The target is the sulfate transporter/antisigma-factor antagonist STAS from Pseudonocardia, possibly a single domain of it.

Target sequence: MEEQPERVSSPSEWHSAEGEARAVWLRPGVVCVSLTGEIDLLNCDGMGRWLEGLPADTIQLDLTGVRFLAVCGARRLAHLRAELQARSGTLRVLPPREPVIRRVLEATGPFEIVEPVVDSSG

Starting antibody Fv, with heavy (H:) and light (L:) chains each numbered sequentially: VH: EVQLVESGGGLVQPKGSLKLSCAASGFTFSGYWMNWVRQAPGKGLEWVARIESDSTDYATYYADSVKDRFTISRDDSQSMLYLQMNNLKTEDTAMYYCVRDEFIVDDYVVSLYFDYWGQGTLVTVSA VL: DIQMTQSTSSLSASLGDRVTISCRASQDIYNYLNWYQQKPDGTVKVLIYYANKLESGVPSRFSGSGSGTDYSLTISNLEQEDIATYFCQQEKDDPRTFGGGTKLEIK

Structure prediction before any mutation:
Amino acid sequence: MEEQPERVSSPSEWHSAEGEARAVWLRPGVVCVSLTGEIDLLNCDGMGRWLEGLPADTIQLDLTGVRFLAVCGARRLAHLRAELQARSGTLRVLPPREPVIRRVLEATGPFEIVEPVVDSSG
Amino acid sequence: EVQLVESGGGLVQPKGSLKLSCAASGFTFSGYWMNWVRQAPGKGLEWVARIESDSTDYATYYADSVKDRFTISRDDSQSMLYLQMNNLKTEDTAMYYCVRDEFIVDDYVVSLYFDYWGQGTLVTVSA
Amino acid sequence: DIQMTQSTSSLSASLGDRVTISCRASQDIYNYLNWYQQKPDGTVKVLIYYANKLESGVPSRFSGSGSGTDYSLTISNLEQEDIATYFCQQEKDDPRTFGGGTKLEIK
Repeated sequence: MEEQPERVSSPSEWHSAEGEARAVWLRPGVVCVSLTGEIDLLNCDGMGRWLEGLPADTIQLDLTGVRFLAVCGARRLAHLRAELQARSGTLRVLPPREPVIRRVLEATGPFEIVEPVVDSSG
Repeated sequence: EVQLVESGGGLVQPKGSLKLSCAASGFTFSGYWMNWVRQAPGKGLEWVARIESDSTDYATYYADSVKDRFTISRDDSQSMLYLQMNNLKTEDTAMYYCVRDEFIVDDYVVSLYFDYWGQGTLVTVSA
Repeated sequence: DIQMTQSTSSLSASLGDRVTISCRASQDIYNYLNWYQQKPDGTVKVLIYYANKLESGVPSRFSGSGSGTDYSLTISNLEQEDIATYFCQQEKDDPRTFGGGTKLEIK
């Protein structure tokens, strides 16, 4: 019989059992994507395909809500960067706070890391 | 052989300053994150600071207890790690360890841990 | 900050015993947990990383277990050289915090 999906992905939202993403368009061709939850072997390909399908020249990726990022997830992000570069686009990553995630991005990069601009105390 | 040798510890009065050094050898220093970890006499271990590699523009992170008073830095051409300590307090009295941050990929997991520790340099902050 | 608690500060056991040292995190750390041994002379080495993976060169009588917030280090067949203080340490978030340590003595 039919299985009922628990959550439905769309052009503005990606859903899986363990991880999610939301796209917020800042302007035509520029999207901010917030990734949350856990990215593992079960969902990393789905995440990658959804990100690659976004009609964007620039993707700003916010990983601060990610609790776990498997190596396969980081490799999908590296592939996304390469695909964007091939069409003269850009992947910009907000700096994750978890040391393991920072280290795996360093190892699979280089990624363009963009410091948050909201810190006006400096 | 990996070696980490700290120096620059000593006796200093409160509100004084010291600069610690760590000479690294036996590995490609620029490829590693580096840390300072301290241990007050008779107490446990406390992480103090980290400095990353040039791929993150040498990003730095500090424990709240030392933030705005201590500055971690590195010189990759000389394989040196530094800790500038300003406005010292009696609670900064500790053995200070230079520590290498190892990263390993095991199956699909990335892990960090402190694999090599120096012998330490003692800082005593006393009136 | 993630607080790491080792509820037992000191522990005595006999040679050949099995000893278990506990560590609790204030929140889920997703197995990002290491164990360190500090010998009486102050030298420190890593024993276990990622909760249960044995560092190269560490005797197999050391093992780690746990998940979520609760973790353990087990030493089987206790030997004289195992006199040390044992620290857990989380690597999930900055600041990377240590437990208070458990001092192991041989009676």

All structures and effects on binding below are computational predictions, not measurements.

Round 1 combines L:A51S + L:P95A, in CDR-L2 and CDR-L3. Neither original residue touches the target steadily. The variant is predicted to lose much of its affinity. It has no reliable docked structure, and contacts do not explain why. The starting design remains the incumbent.

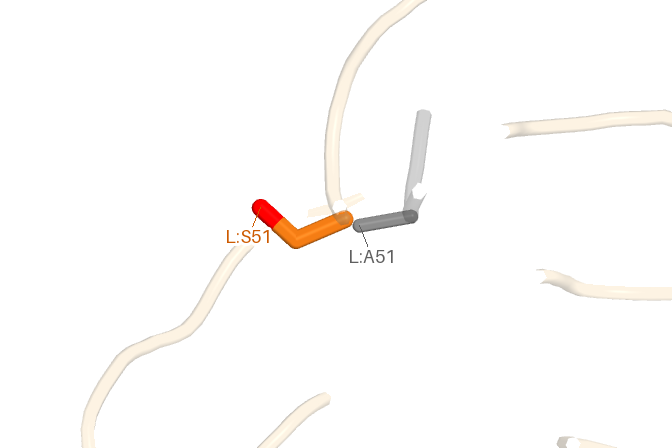
L:A51S, with no target residue near enough to draw; close-ups show old side chains in gray, new ones in orange and target residues in blue. Each close-up shows one of several predicted models, with close polar atoms joined by dashes; the text counts only contacts that most of the models share.

Round 2 tries H:D57N + L:Y50S + L:E55Q in the CDR2 loops. Only L:Tyr50 reaches the target, grazing its Phe68. This set is predicted to outperform the incumbent and replaces it. The new residues make no lasting contacts, and L:Glu91 leaves target Val100. Shedding negative charge may suit this acidic target, but the contacts offer no explanation.

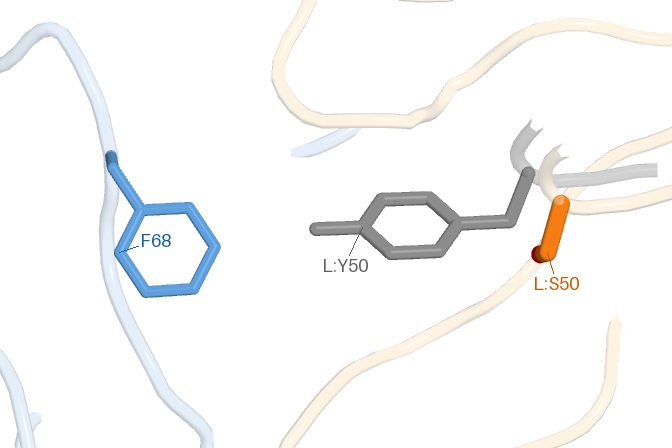
L:Y50S beside target Phe68.

Round 3 enlarges the CDR-L1 aromatics with L:Y30W + L:Y32W. L:Tyr30 hydrogen-bonds to target Glu38 and Arg67 and lies against both and Phe68, while L:Tyr32 rests on Phe68 and Val100. Predicted affinity drops sharply. No convincing pose emerges. Tryptophan is bulkier and lacks the hydroxyl, so it may fit these sites poorly.

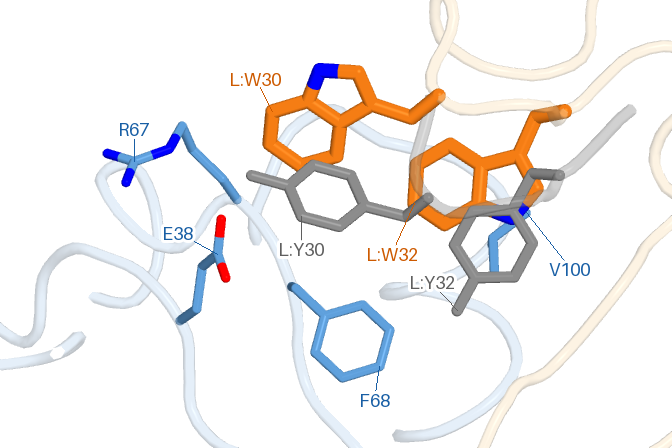
L:Y30W + L:Y32W with target Glu38, Arg67, Phe68 and Val100.

Round 4 makes H:Y108F + L:Y30I + L:R96E. H:Tyr108 in CDR-H3 covers target Leu41, Phe68 and Ala70, with a backbone hydrogen bond to Val71. L:Tyr30 holds the Glu38 to Phe68 patch, and L:Arg96 in CDR-L3 touches target Pro99. Next to the incumbent, the variant is expected to bind far worse. Its placement is uncertain. Losing the L:Tyr30 hydrogen bonds could contribute, as could the other changes.

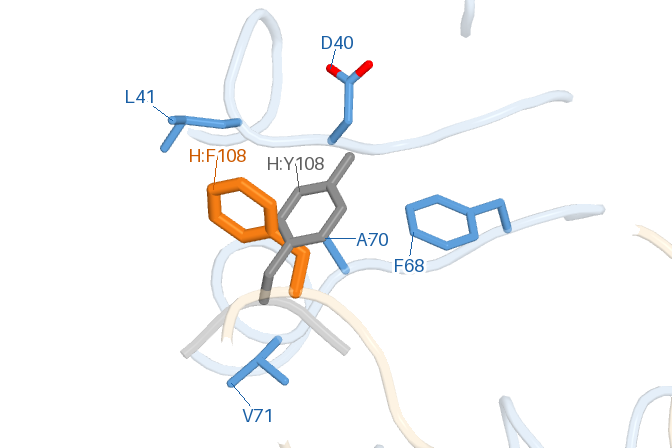
H:Y108F with target Asp40, Leu41, Phe68, Ala70 and Val71.

Round 5 pairs H:A59R + H:D107T. H:Ala59 in CDR-H2 skims target Arg102, and H:Asp107 in CDR-H3 skims Val71 and Arg75. The modelled complex shows severely impaired binding. H:Arg59 forms a salt bridge with target Glu115 but sits near the like-charged Arg102, while H:Thr107 has no steady partner. The binder shifts, and H:Tyr108 loses Leu41, Phe68 and Ala70, probably a greater cost than the bridge repays.

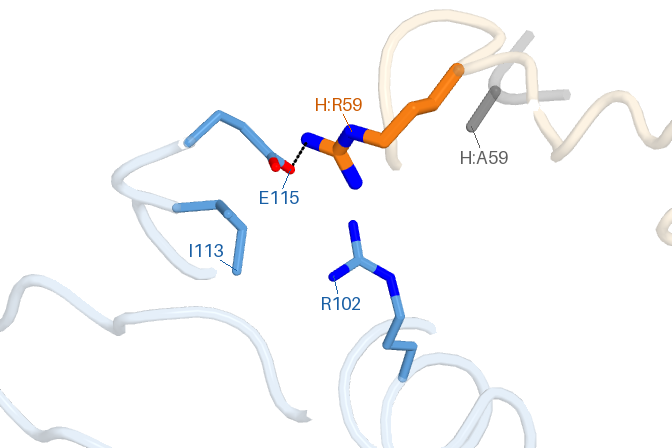
H:A59R with target Arg102, Ile113 and Glu115.

Round 6 introduces H:L112I + L:Y32K. H:Leu112 in CDR-H3 sits against target Pro99, Val100 and Arg103, and L:Tyr32 against Phe68 and Val100. The pair is predicted to strongly disfavor binding. H:Ile112 keeps the same neighbors, but L:Lys32 trades nonpolar contact for a salt bridge with target Glu98. H:Tyr108 also loses Phe68 and Ala70, and L:Tyr30 its hydrogen bond to Glu38. Loosened packing around Phe68 is a plausible cause.

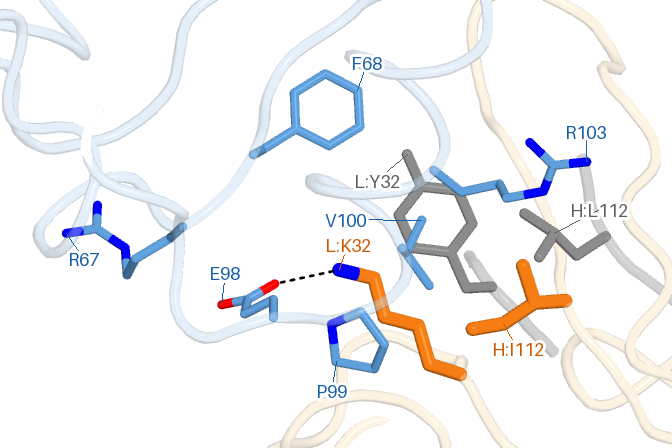
H:L112I + L:Y32K with target Arg67, Phe68, Glu98, Pro99, Val100 and Arg103.

Round 7 lengthens CDR-H3 side chains with H:V105I + H:V109I. H:Val105 only brushes target Val71 and Ala107, while H:Val109 contacts Phe68. The variant gains predicted affinity and becomes the incumbent. H:Ile105 now settles onto Val71 and H:Ile109 keeps Phe68, though L:Arg96 loses Pro99. The added carbon probably fills space over a hydrophobic surface without changing the chemistry.

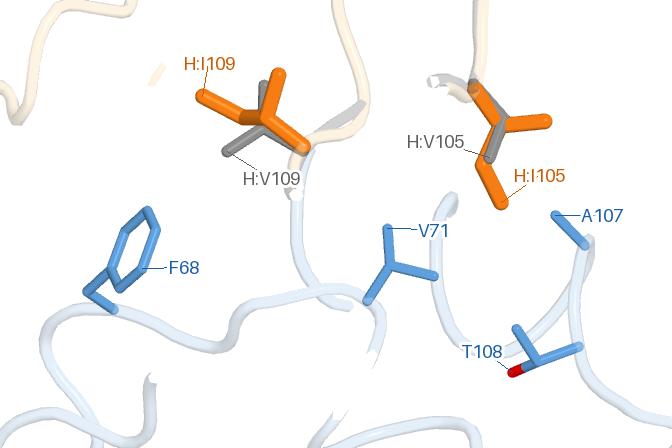
H:V105I + H:V109I with target Phe68, Val71, Ala107 and Thr108.

Round 8 applies H:W33Y + H:T56K + H:F103E, one in each heavy CDR. H:Trp33 lies on target Pro99, Arg102 and Arg103 and hydrogen-bonds to Glu106. H:Thr56 grazes Arg102, and H:Phe103 leans on Arg103. The set is computed to outperform the incumbent and is carried forward.

The binder repositions: H:Tyr33 makes no steady contact, H:Glu103 just reaches Arg103, and H:Lys56 forms a salt bridge with Glu106. H:Ser53 loses its hydrogen bond to Glu106, and H:Glu52 its bridge to Arg102, but H:Arg50 escapes that arginine's like charge. H:Ile105 gains target Ala107, and H:Asp107 bonds backbone to backbone with Val71 and Cys72. The benefit may lie in this reseating as a whole.

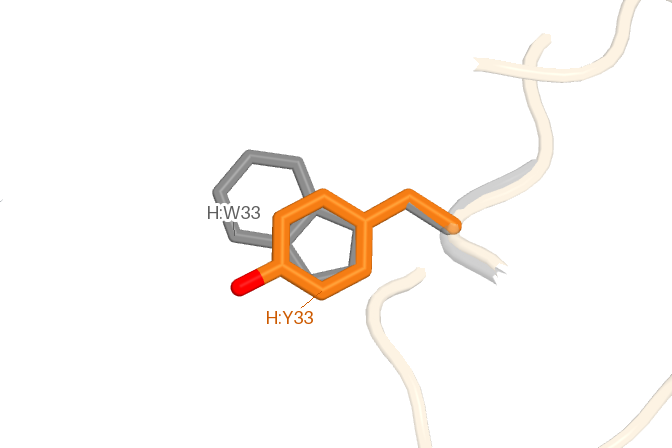
H:W33Y, with the old binder laid onto the new pose and no target residue near enough to draw.

Round 9 tests H:D107N + H:L112I + L:Y32L. Besides its backbone bonds, H:Asp107 now has a salt bridge to target Arg75. H:Leu112 contacts Arg103, and L:Tyr32 contacts Val100. Predicted affinity goes down. The new residues keep these partners, but H:Asn107 offers Arg75 only a neutral hydrogen bond. Weaker charge pairing is a likely contributor, though it is not tested alone.

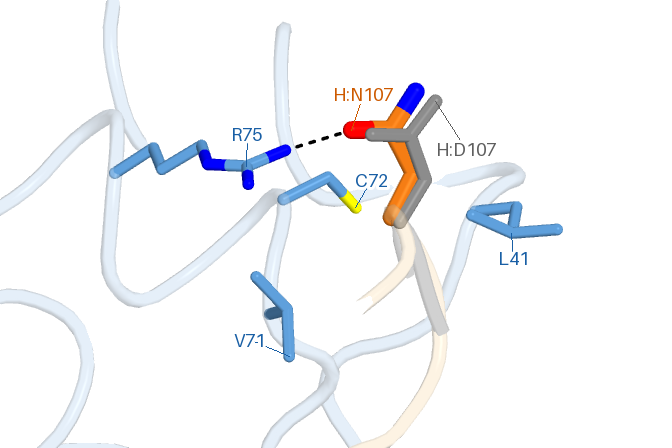
H:D107N with target Leu41, Val71, Cys72 and Arg75.

Round 10 brings H:Y108R + L:Y32Q. H:Tyr108 lies across target Leu41 and Phe68, and L:Tyr32 on Val100. The variant is expected to bind worse than the incumbent. H:Arg108 retains those contacts and the backbone bond to Val71, adding a salt bridge with target Asp40, while L:Gln32 only skims Val100 and Arg103. Aromatic rings may suit these nonpolar patches better than flexible polar chains.

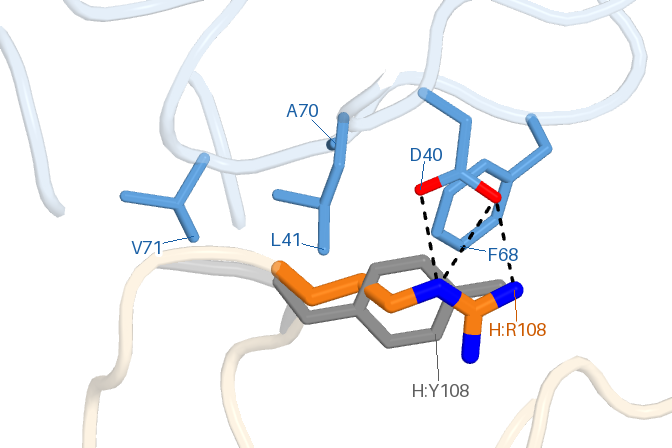
H:Y108R with target Asp40, Leu41, Phe68, Ala70 and Val71.

Round 11 joins H:S53D + L:P95V, in CDR-H2 and CDR-L3, where neither residue currently has a steady target contact. The complex shows improved binding in the prediction, making this the incumbent. The new side chains also stay clear of the target, but L:Asp94 now meets Pro99, and L:Asp93 no longer sits near the like-charged Glu98. CDR-L3 may have relaxed into a better fit. Since valine is accepted here, proline loss alone is an unlikely explanation for round 1.

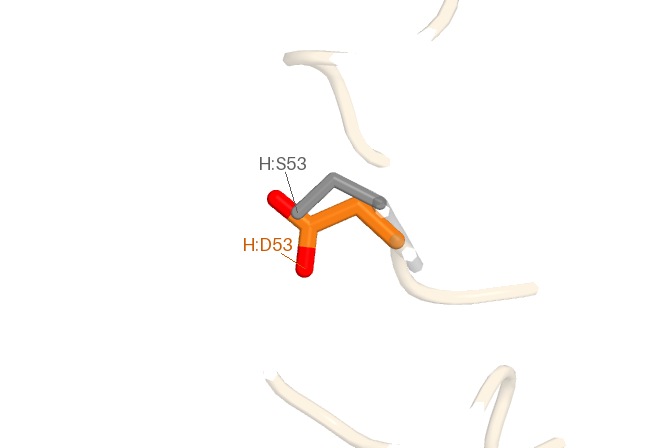
H:S53D, with no target residue near enough to draw.

Round 12 makes H:S111N + L:Y30L. H:Ser111 in CDR-H3 brushes target Arg103, while L:Tyr30 hydrogen-bonds to Glu38 and rests on it and Phe68. The pair is computed to disfavor binding heavily. H:Asn111 remains marginal, and L:Leu30 loses Glu38, only grazing Arg67 and Phe68. As with tryptophan and isoleucine, the replacement probably cannot match tyrosine's combination of ring and hydroxyl.

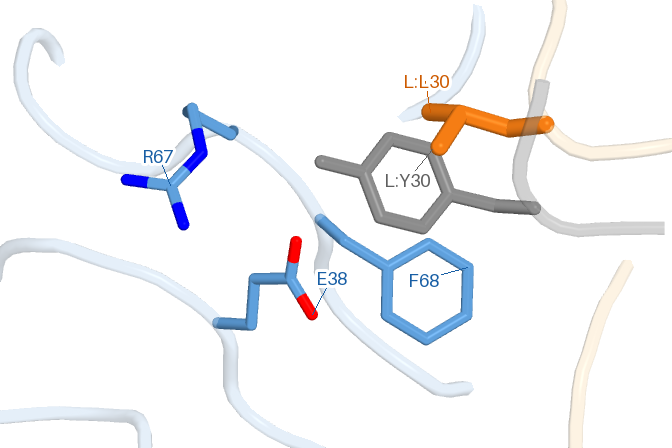
L:Y30L with target Glu38, Arg67 and Phe68.

Round 13 alters CDR-H3 with H:E103R + H:I105Q + H:L112R. H:Glu103 lightly touches target Arg103, H:Leu112 lies against it, and H:Ile105 covers Val71. The variant suffers a large loss of predicted affinity. The pose moves, and H:Arg103 pairs with target Glu13. H:Gln105 and H:Arg112 find no steady partners, and H:Asp107 loses its backbone bond to Val71. Lost hydrophobic contact and repulsion from target Arg103 could both dislodge the loop.

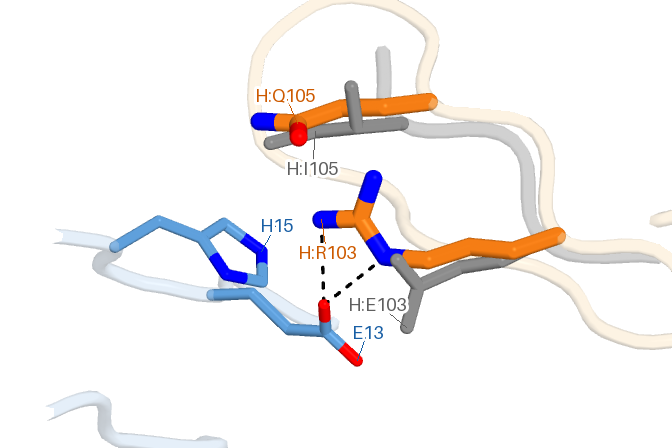
H:I105Q + H:E103R with target Glu13 and His15, the old binder laid onto the new pose.

Round 14 tries H:D106S + H:I109V, also in CDR-H3. H:Asp106 skims target Val71 and Arg75, and H:Ile109 contacts Phe68. The set is predicted to underperform the incumbent. Both replacements keep similar contacts, and H:Tyr108 regains target Ala70, so contacts say little. Less negative charge near Arg75 or less bulk on Phe68 may be responsible.

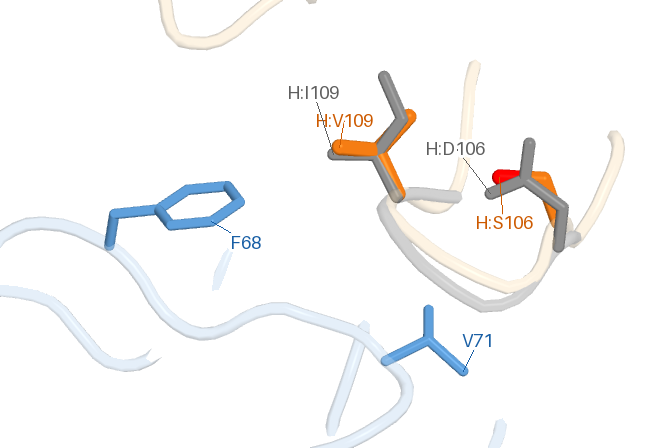
H:I109V + H:D106S with target Phe68 and Val71.

The best design is the round 11 variant, which accumulates the substitutions of rounds 2, 7, 8 and 11. It has a confidently modelled interface and is predicted to bind far better than the start.

Final sequence: VH: EVQLVESGGGLVQPKGSLKLSCAASGFTFSGYYMNWVRQAPGKGLEWVARIEDDSKNYATYYADSVKDRFTISRDDSQSMLYLQMNNLKTEDTAMYYCVRDEEIIDDYIVSLYFDYWGQGTLVTVSA VL: DIQMTQSTSSLSASLGDRVTISCRASQDIYNYLNWYQQKPDGTVKVLIYSANKLQSGVPSRFSGSGSGTDYSLTISNLEQEDIATYFCQQEKDDVRTFGGGTKLEIK

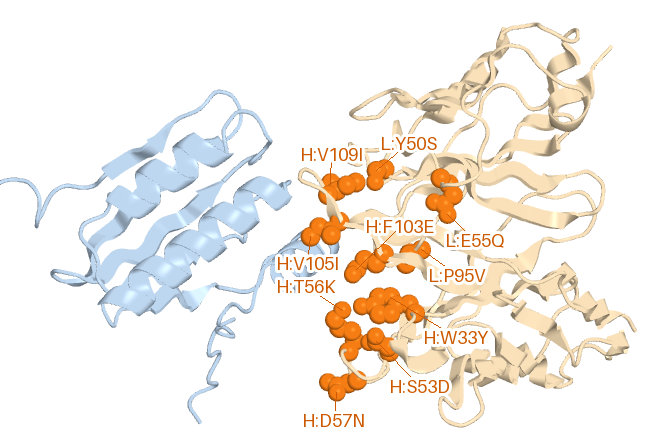
The final complex, with the target pale blue, the binder pale orange and side chains that differ from the start as orange spheres.

Because substitutions come in groups, preferences at single positions are inferences. The predictions favor nonpolar cover for target Leu41, Phe68, Val71, Val100 and Val104, supplied by H:Tyr108, isoleucines at H:105 and H:109, H:Val110 and L:Tyr32. They also favor a CDR-H3 backbone bonded to target Val71 and Cys72, leucine at H:112 against Arg103, and tyrosine at L:30, whose ring meets Phe68 and whose hydroxyl can bond to Glu38.

Around this core, the preferred design pairs opposite charges: H:Asp107 with target Arg75, L:Glu91 with Arg103, H:Lys56 with Glu106 and L:Lys92 with Glu98. The predictions argue against replacing the CDR-L1 tyrosines, neutralizing the CDR-H3 aspartates, placing arginine near target Arg102 or Arg103, and gaining a salt bridge at the expense of hydrophobic packing.